The surface of the target covered by this binder is a shallow, mostly helical patch with two characters. One part is nonpolar, made of tryptophan, alanine, leucine, isoleucine and valine side chains. Around it lie acidic residues, with histidines toward one edge. The target is a hemerythrin family protein from Rhodospirillales, and the sequence used may be a single domain of it. Proteins of this family are typically built around a bundle of helices.

Target sequence: MRAKLDWEAWSDDLSVGIAAIDDDHRGILDLIAHLHEAYDSDHGTDAVRLAVGRIAAYAETHFQREERMLLLAGYPYLIQHRARHDAFRAYVANIVMGASPLPEVGELLSWLVDWWVGHIGTEDKQYRDHVQSRPDAVAAIDS

Starting binder sequence: MTAEEAREQIARARDPRVRRILERLYELLREQDRLYEAGYSPEELRELKRAIFVHEINLRVAQ

A model of the two together, with the target as the first chain:
Amino acid sequence: MRAKLDWEAWSDDLSVGIAAIDDDHRGILDLIAHLHEAYDSDHGTDAVRLAVGRIAAYAETHFQREERMLLLAGYPYLIQHRARHDAFRAYVANIVMGASPLPEVGELLSWLVDWWVGHIGTEDKQYRDHVQSRPDAVAAIDS
Amino acid sequence: MTAEEAREQIARARDPRVRRILERLYELLREQDRLYEAGYSPEELRELKRAIFVHEINLRVAQ
């Protein structure tokens, strides 16, 4: 209890007002922070690919949840939102499948952080008011 | 970032939300400095370091 309360990693300023989505975002940021820790502790290439694989799998579950919610809510910019998810999917797939050389770990981390800053800070907040007016769409993804 | 950098940014922050994040980040960075001075290892401070990293992301999102 003490550590969670004293060192809270999550800020309510990041919230989109939907518990399931906020939990997804928190989990993804925690996994990126673990990758950052691995970079600092000089872990090998296999450990980095495995960490990216965990991020990719978690993000895919989140993208499917979010895209379903936006579809059910009739969000008018779903296609644009999905296209940004597709950019992330393509980037991490190249790393996980080993089809490309692993980039410098600092560059990889910077790309992931930049992408998620834009995703949480801009793209997801844009849909907040629309989705909050559609409680049935939110309820459909809570289970 | 360092505690010094956070303190300097607080002095210049005009957005209350940005300032609030910076103040929290400053508290965490000071705690990290204090615990390192007390002899804690980076591994022992892993959760604190993770919280600092996420708050640095929060700051970027707010700006």
């Amino acid at each position: 209890m003490r550590a969670k309360l004293d060192w809270e990693a999550w800020s309510d300023d990041l919230s989109v007002g939907i518990a399931a989505i906020d939990d997804d975002h928190r989990g993804i940021l925690d996994l990126i922070a673990h990758l950052h820790e691995a970079y600092d502790s000089d872990h090998g290439t296999d450990a980095v690919r495995l960490a990216v694989g965990r991020i990719a799998a978690y993000a895919e579950t989140h993208f499917q949840r979010e895209e379903r919610m936006l579809l059910l809510a009739g969000y008018p910019y779903l296609i644009q939102h999905r296209a940004r998810h597709d950019a992330f999917r393509a980037y991490v797939a190249n790393i996980v499948m080993g089809a490309s050389p692993l980039p410098e770990v600092g560059e990889l981390l910077s790309w992931l952080v930049d992408w998620w800053v834009g995703h949480i800070g801009t793209e997801d907040k844009q849909y907040r008011d629309h989705v909050q007016s559609r409680p049935d769409a939110v309820a459909a993804i809570d289970s | 970032m360092t505690a010094e950098e956070a303190r300097e940014q607080i002095a210049r922050a005009r957005d209350p939300r940005v300032r609030r994040i910076l103040e929290r980040l400053y508290e965490l960075l000071r705690e990290q400095d204090r615990l390192y001075e007390a002899g804690y290892s980076p591994e022992e401070l892993r959760e604190l370091k993770r919280a600092i990293f996420v708050h640095e992301i929060n700051l970027r999102v707010a700006q």

The binder is a small helical protein that meets the target through its helices 2 and 3. At the outset, its Leu28, Leu35, Leu48 and Ala51 lay against the target's Trp7, while its Val54, Ile57 and Val61 covered nonpolar residues including Ala9, Leu29 and Val117. Three binder arginines made salt bridges: Arg20 to the target's Asp13, Arg46 to Glu37 and Arg60 to Asp114.

Structures and binding effects alike are computed estimates, and only experiments could confirm them. Each step below altered the parent, meaning the best-ranked design up to that point.

## Step 1: N58R

As for N58R, the binder ended up with worse predicted binding, and the parent stayed as it was. Asn58 sits on helix 3, where it had rested against the target's Leu14. With arginine there, the modelling did not settle on a reliable placement, so the new contacts are unknown. One plausible reason is that a charged side chain is costly to bury beside a nonpolar leucine.

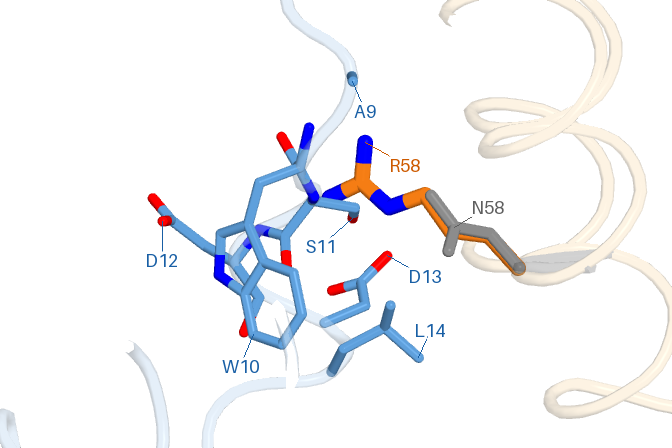
Close-up of N58R laid onto the parent's pose, with the old side chain gray, the new one orange and target residues including Trp10, Asp13 and Leu14 blue. Throughout, dashed lines are the polar contacts of just the one model drawn; the text counts only contacts that most of the models share.

## Step 2: R20W/R46Y/R60M

In silico, R20W/R46Y/R60M lowered the expected affinity for the target, and the parent was kept. All three arginines had faced acid: Arg20 paired with the target's Asp13, Arg46 with Glu37, and Arg60 with Asp114 while also touching Val117. No dependable pose emerged for the variant. The set removed three positive charges from an acidic surface, which probably hurt, though the share of each edit cannot be separated.

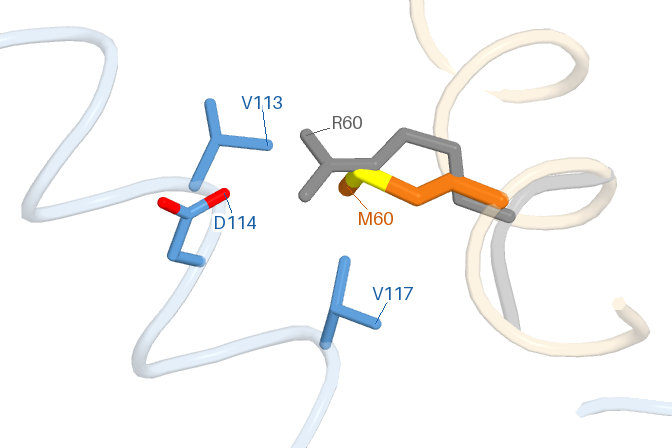
Close-up of R60M laid onto the parent's pose, with the target's Val113, Asp114 and Val117.

## Step 3: L28H/L48A/I57Y/V61T

Binding was evaluated for L28H/L48A/I57Y/V61T, which hurt it according to the prediction; the parent carried on unchanged. Leu28 and Leu48 had both lain against the target's Trp7, Ile57 had covered Leu29 and Val113, and Val61 had covered Leu14 and Val117. The modelled interface was too uncertain to show what replaced these contacts. The set as a whole may have weakened nonpolar packing, since histidine and threonine are more polar than the residues they replaced and alanine is smaller than leucine.

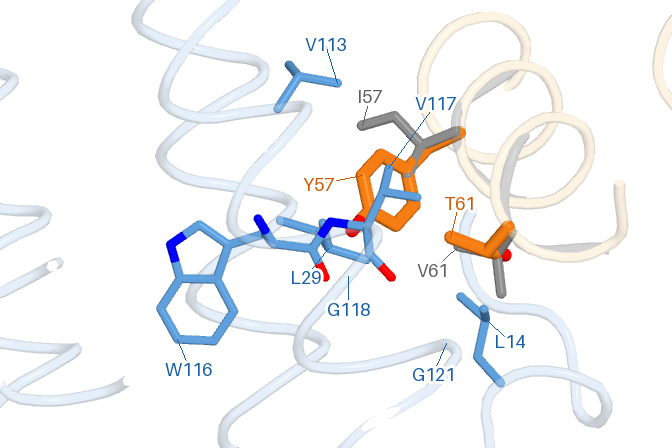
Close-up of I57Y and V61T laid onto the parent's pose, with target residues including Leu14, Leu29, Val113 and Val117.

## Step 4: H55W

The substitution H55W, set against the parent, was predicted to outperform it and became the new parent. His55, on helix 3, had made a side-chain hydrogen bond to the backbone of the target's Glu8 and packed on Ala9. Trp55 kept both contacts and reached Trp10 and Ser11 as well. This was a single edit, so the predicted gain belongs to it. The larger aromatic side chain probably helped by covering more of the target while still offering a polar group for the hydrogen bond.

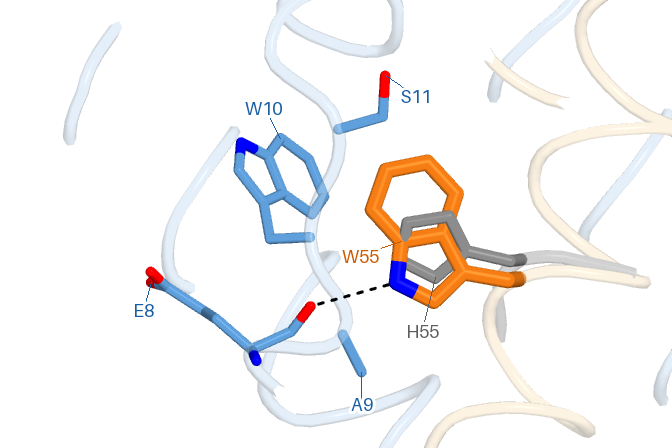
Close-up of H55W, with the target's Glu8, Ala9, Trp10 and Ser11.

## Step 5: E47P/I57G/N58Y

As for E47P/I57G/N58Y, the binder ended up with better predicted binding, and the combination became the parent. Pro47 packed on the target's Trp7, where Glu47 had made only marginal contact. Gly57 gave up Ile57's packing on Leu29 and retained just a slight touch on Val113 and Asp114. Tyr58 made much more of its position than Asn58 had: it packed on Ala9, Ser11, Leu14 and Val117, and its side chain hydrogen-bonded to the backbone of Ala9 and Ser11.

The binder also shifted on the target. Glu31 came to lie on Trp7, and Trp55 added a hydrogen bond to the backbone of Ala9. In exchange, Arg17 left Asp13, Arg60 left Val117, and Val61 moved from Leu14 to Asp114. Tyrosine's mix of aromatic surface and hydroxyl may account for much of the gain, but the three edits were never tried apart.

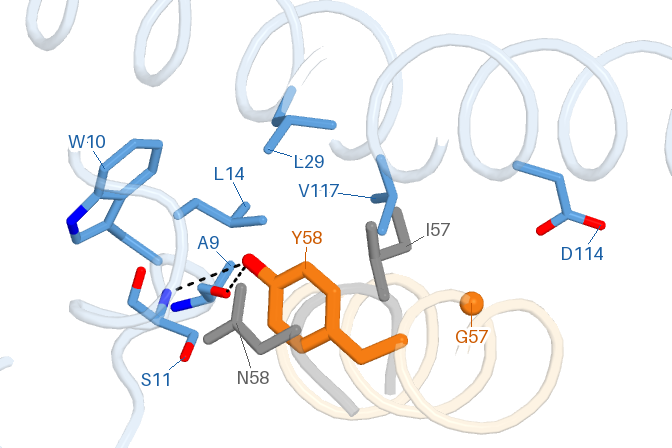
Close-up of N58Y and I57G, with target residues including Ala9, Ser11, Leu14 and Val117.

## Step 6: L35D/A51L/V54F/Y58I

In silico, L35D/A51L/V54F/Y58I sharply lowered the expected affinity for the target, so the parent remained in place. Leu35 and Ala51 had both packed on the target's Trp7, Val54 on Ala9, and Tyr58 had held its hydrogen bonds and broad packing. The variant gave no trustworthy pose. One likely cost is at position 58, because isoleucine's side chain cannot form the hydrogen bonds that tyrosine made; how much the other edits contributed is unresolved.

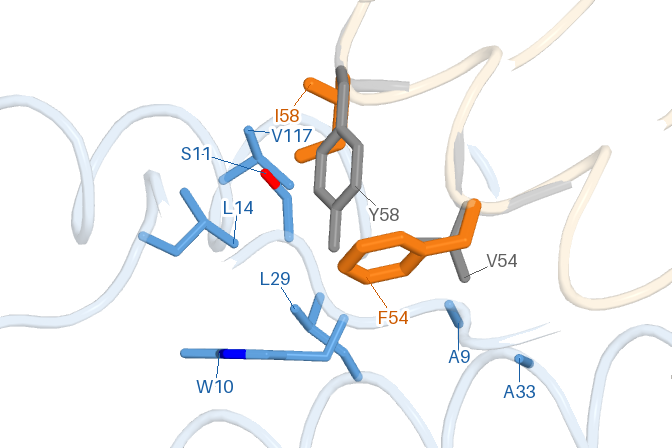
Close-up of Y58I and V54F laid onto the parent's pose, with target residues including Ala9, Ser11, Leu14 and Leu29.

## Step 7: R34E/R46A/V54I

Binding was evaluated for R34E/R46A/V54I, which hurt it badly by the computed estimate, and the parent was retained. Arg34 had no steady contact with the target. Arg46 had a salt bridge with Glu37, and Val54 packed on Ala9. Contacts in the variant could not be read with any confidence. Losing the positive charge opposite Glu37 is a reasonable suspect, but the set does not show whether R46A, R34E or V54I was responsible.

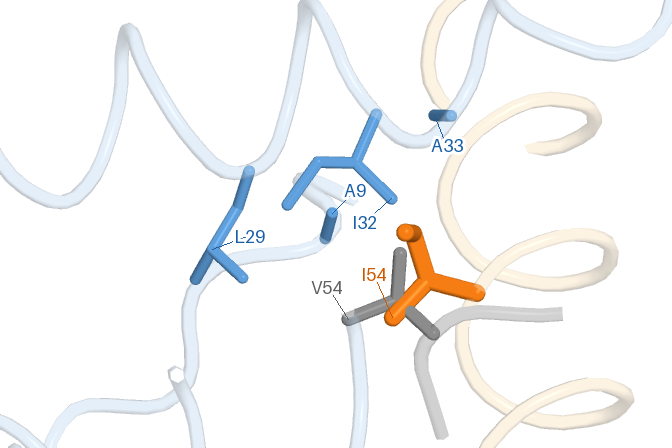
Close-up of V54I, with the target's Ala9, Leu29, Ile32 and Ala33.

## Step 8: R46Y/P47L/R50N/V61L

The set R46Y/P47L/R50N/V61L, compared with the parent, was predicted to underperform it by a wide margin and was not carried forward. Arg46 had bridged to the target's Glu37, and Arg50 had packed on Ala33, His34 and Glu37. Pro47 had rested on Trp7, and Val61 on Asp114 and Val117. The model offered no clear replacement for any of these. Two positive charges near Glu37 disappeared together, which may explain part of the loss.

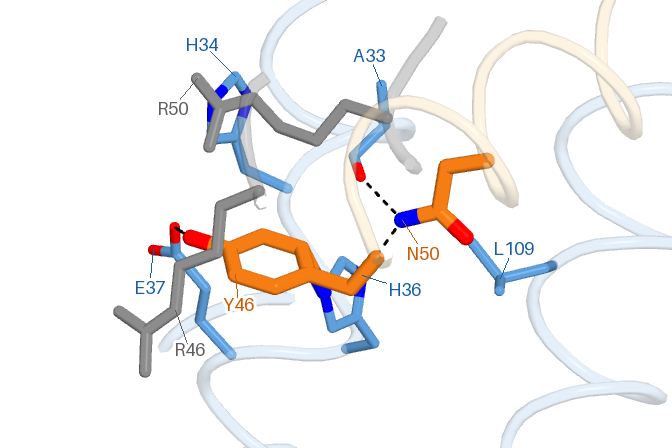
Close-up of R50N and R46Y, with target residues including Ala33, His34 and Glu37.

## Step 9: E31K/R46A/K49R/V54I

As for E31K/R46A/K49R/V54I, the binder ended up with better predicted binding, and this version became the parent. Glu31 had packed on the target's Trp7; Lys31 instead formed a salt bridge with Glu8. Ala46 kept only a trace of contact with Glu37, but Arg49 took over both the packing and the salt bridge there, where Lys49 had made no steady contact. Ile54 still covered Ala9 and extended to Leu29 and Ala33.

Nearby, Leu28 moved from Trp7 to Glu8, Ala51 settled on Glu8 and Ala9, and Leu35 and Leu48 left Trp7. Better charge pairing with Glu8 and Glu37 probably helped. R46A and V54I had also appeared in step 7, in different company, so neither can be judged alone.

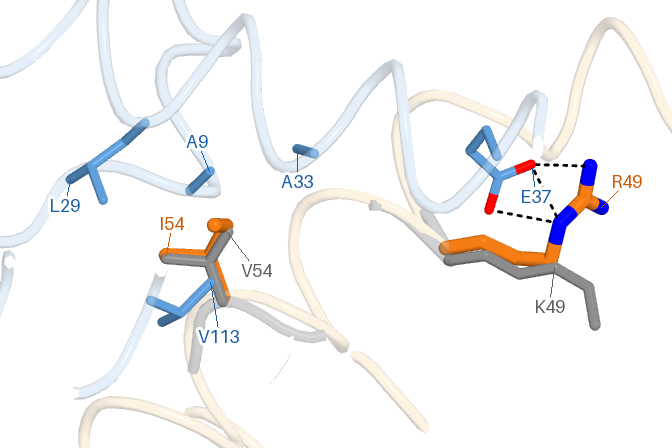
Close-up of V54I and K49R, with target residues including Ala9, Leu29, Ala33 and Glu37.

## Step 10: A51N

In silico, A51N greatly lowered the expected affinity for the target, and the parent stood. Ala51 had packed on the target's Glu8 and Ala9. Asn51 kept Ala9 but touched Trp7 in place of Glu8. Elsewhere Arg50 gained a hydrogen bond to His34, while Leu28 lost its packing on Glu8, Lys31 lost its salt bridge to the same residue, and Arg49 lost its packing on Glu37. The likely reason is size: asparagine is bulkier than alanine at a closely packed position.

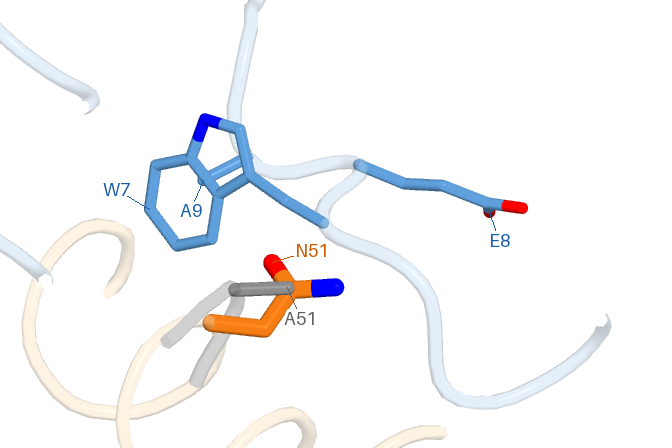
Close-up of A51N, with the target's Trp7, Glu8 and Ala9.

## Step 11: R49A

Binding was evaluated for R49A, which hurt it in the prediction, so the parent was unchanged. Arg49 had packed on and bridged to the target's Glu37, and Ala49 had no steady contact at all. Arg24 picked up a salt bridge with Glu8, and Leu35 and Tyr40 found contacts with Leu5 and Arg2. Against that, Ile54 lost Leu29, and Tyr58 lost its hydrogen bond to the backbone of Ser11. The simplest inference is that Glu37 was left without its charged partner.

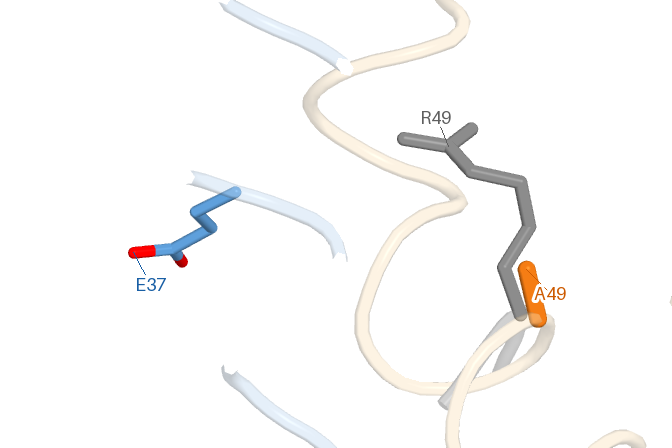
Close-up of R49A, with the target's Glu37.

## Step 12: R50W

The substitution R50W, ranked against the parent, was predicted to fall far below it and was dropped. Arg50 had packed on the target's Ala33, His34 and Glu37. Tryptophan at this position left the modelled interface unresolved, so its own contacts cannot be described. It has a large aromatic surface but no positive charge to offer Glu37, which may be why it was a poor exchange.

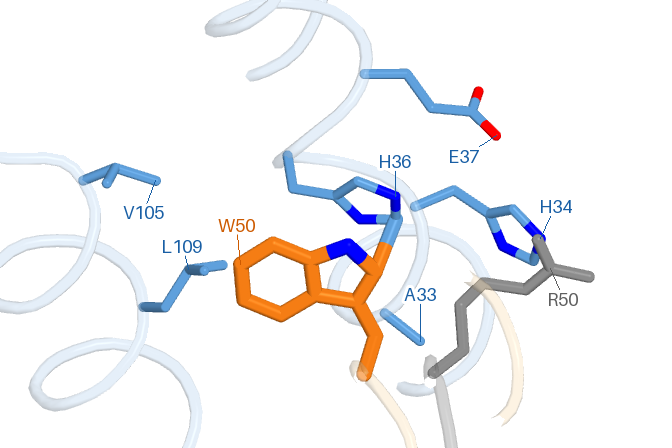
Close-up of R50W, with target residues including Ala33, His34, His36 and Glu37.

## Step 13: R60K

As for R60K, the binder ended up with far worse predicted binding, and the parent was kept. Arg60 had bridged to the target's Asp114, and Lys60 preserved that salt bridge and packed on the same residue. Arg24 gained a salt bridge with Glu8, Pro47 touched Leu5, and Arg50 hydrogen-bonded to His34. Losses lay further off: Arg49 let go of Glu37, and Trp55 lost its hydrogen bond to the backbone of Ala9. Why so mild an edit would disturb those residues is not explained by the contacts.

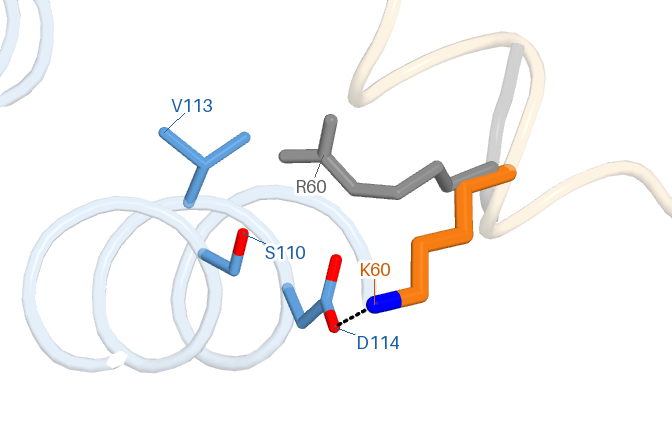
Close-up of R60K, with the target's Ser110, Val113 and Asp114.

## Step 14: R34E/A38G/A51R/I54F

In silico, R34E/A38G/A51R/I54F strongly lowered the expected affinity for the target, leaving the parent in place. Arg34 and Ala38 had no steady contacts to lose. Ala51 had packed on the target's Glu8 and Ala9, and Ile54 on Ala9, Leu29 and Ala33. The variant's pose was too doubtful to interpret. Arginine is much larger than the alanine it replaced at position 51, so crowding is a fair guess, though the set does not isolate it.

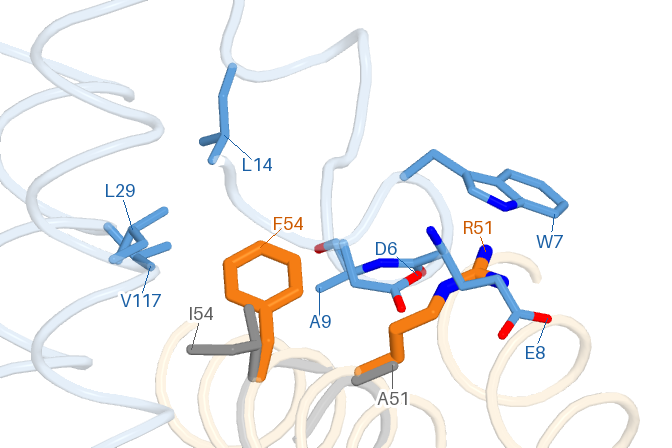
Close-up of I54F and A51R laid onto the parent's pose, with target residues including Trp7, Glu8, Ala9 and Leu29.

## Step 15: L28P/R49K/F53M/R60N

Binding was evaluated for L28P/R49K/F53M/R60N, which hurt it severely by the model's estimate, and the parent was retained. Leu28 had packed on the target's Glu8, Arg49 had bridged to Glu37, Phe53 had covered Ala33, His36, Leu109 and Val113, and Arg60 had paired with Asp114. None of the replacements could be placed reliably. Proline tends to disrupt a helix when set in its middle, as here in helix 2, which may have added to the damage.

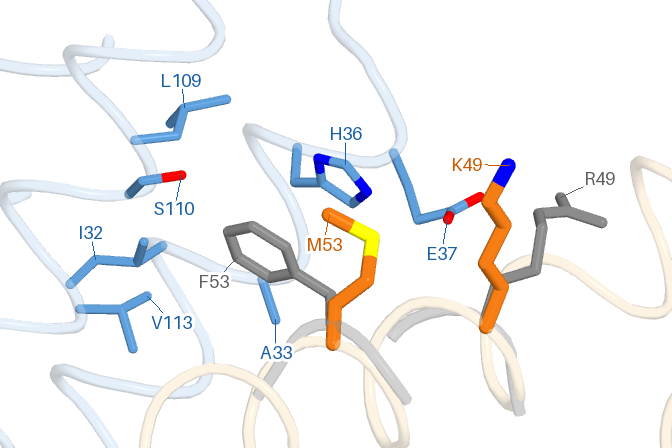
Close-up of F53M and R49K laid onto the parent's pose, with target residues including Ala33, His36, Glu37 and Leu109.

## Step 16: P47V/R49Q/I54V

The set P47V/R49Q/I54V, measured against the parent only in the computer, was predicted to underperform it by a large margin. Pro47 had just grazed the target's Asp6, Arg49 had held Glu37, and Ile54 had covered Ala9, Leu29 and Ala33. No convincing pose was found for the variant. Glutamine is uncharged and cannot replace arginine's salt bridge, a probable cost, but the edits were not separated.

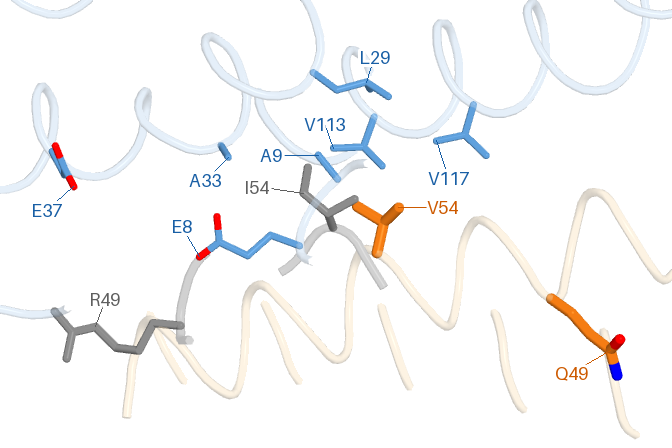
Close-up of I54V and R49Q, with target residues including Ala9, Leu29, Ala33 and Glu37.

The overall best was therefore the parent from step 9, which carries E31K, R46A, E47P, K49R, V54I, H55W, I57G and N58Y. It was predicted to bind far better than the starting design.

Final binder sequence: MTAEEAREQIARARDPRVRRILERLYELLRKQDRLYEAGYSPEELAPLRRAIFIWEGYLRVAQ

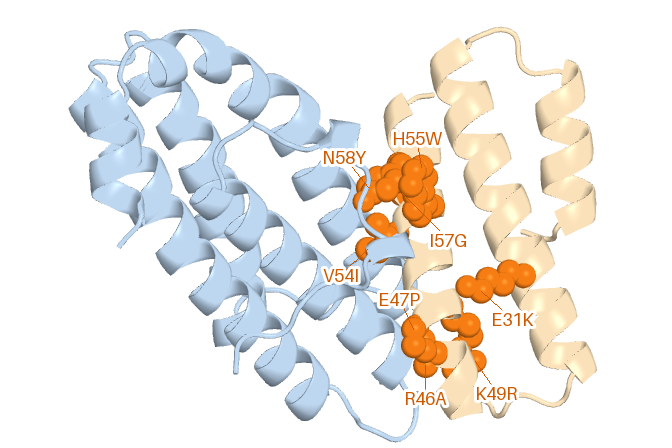
The whole final complex, with the target pale blue, the binder pale orange and the side chains that differ from the start shown as orange spheres.

## What this target wants from a binder

The predictions favor aromatic side chains that can also hydrogen-bond where the binder meets the target's Glu8 to Ser11 stretch. Trp55 has the clearest support, having been tried alone. Tyr58 is also favored, but it arrived with other edits; arginine there did worse on its own in the starting design.

They also favor positive charge opposite the target's acids. Arg49 serves Glu37, and alanine in its place was worse. Arg60 serves Asp114, and even lysine was far worse, so charge alone does not account for that preference. Arg50 is best left alone, since tryptophan was strongly disfavored. Lys31, facing Glu8, looks useful but was never isolated. Arg46 seems dispensable only when Arg49 is present, and that too rests on combined edits.

Position 51 should stay small: asparagine alone was far worse, and the sets carrying leucine or arginine also failed. Ile54 suits the nonpolar strip of Ala9, Leu29 and Ala33, with Phe53 beside it on Ala33 and Val113, though the evidence for both comes from grouped edits. What the predictions advise against is stripping arginines from the acidic rim, adding bulk at position 51, and changing several contact residues at once, which here usually failed and left the cause unclear.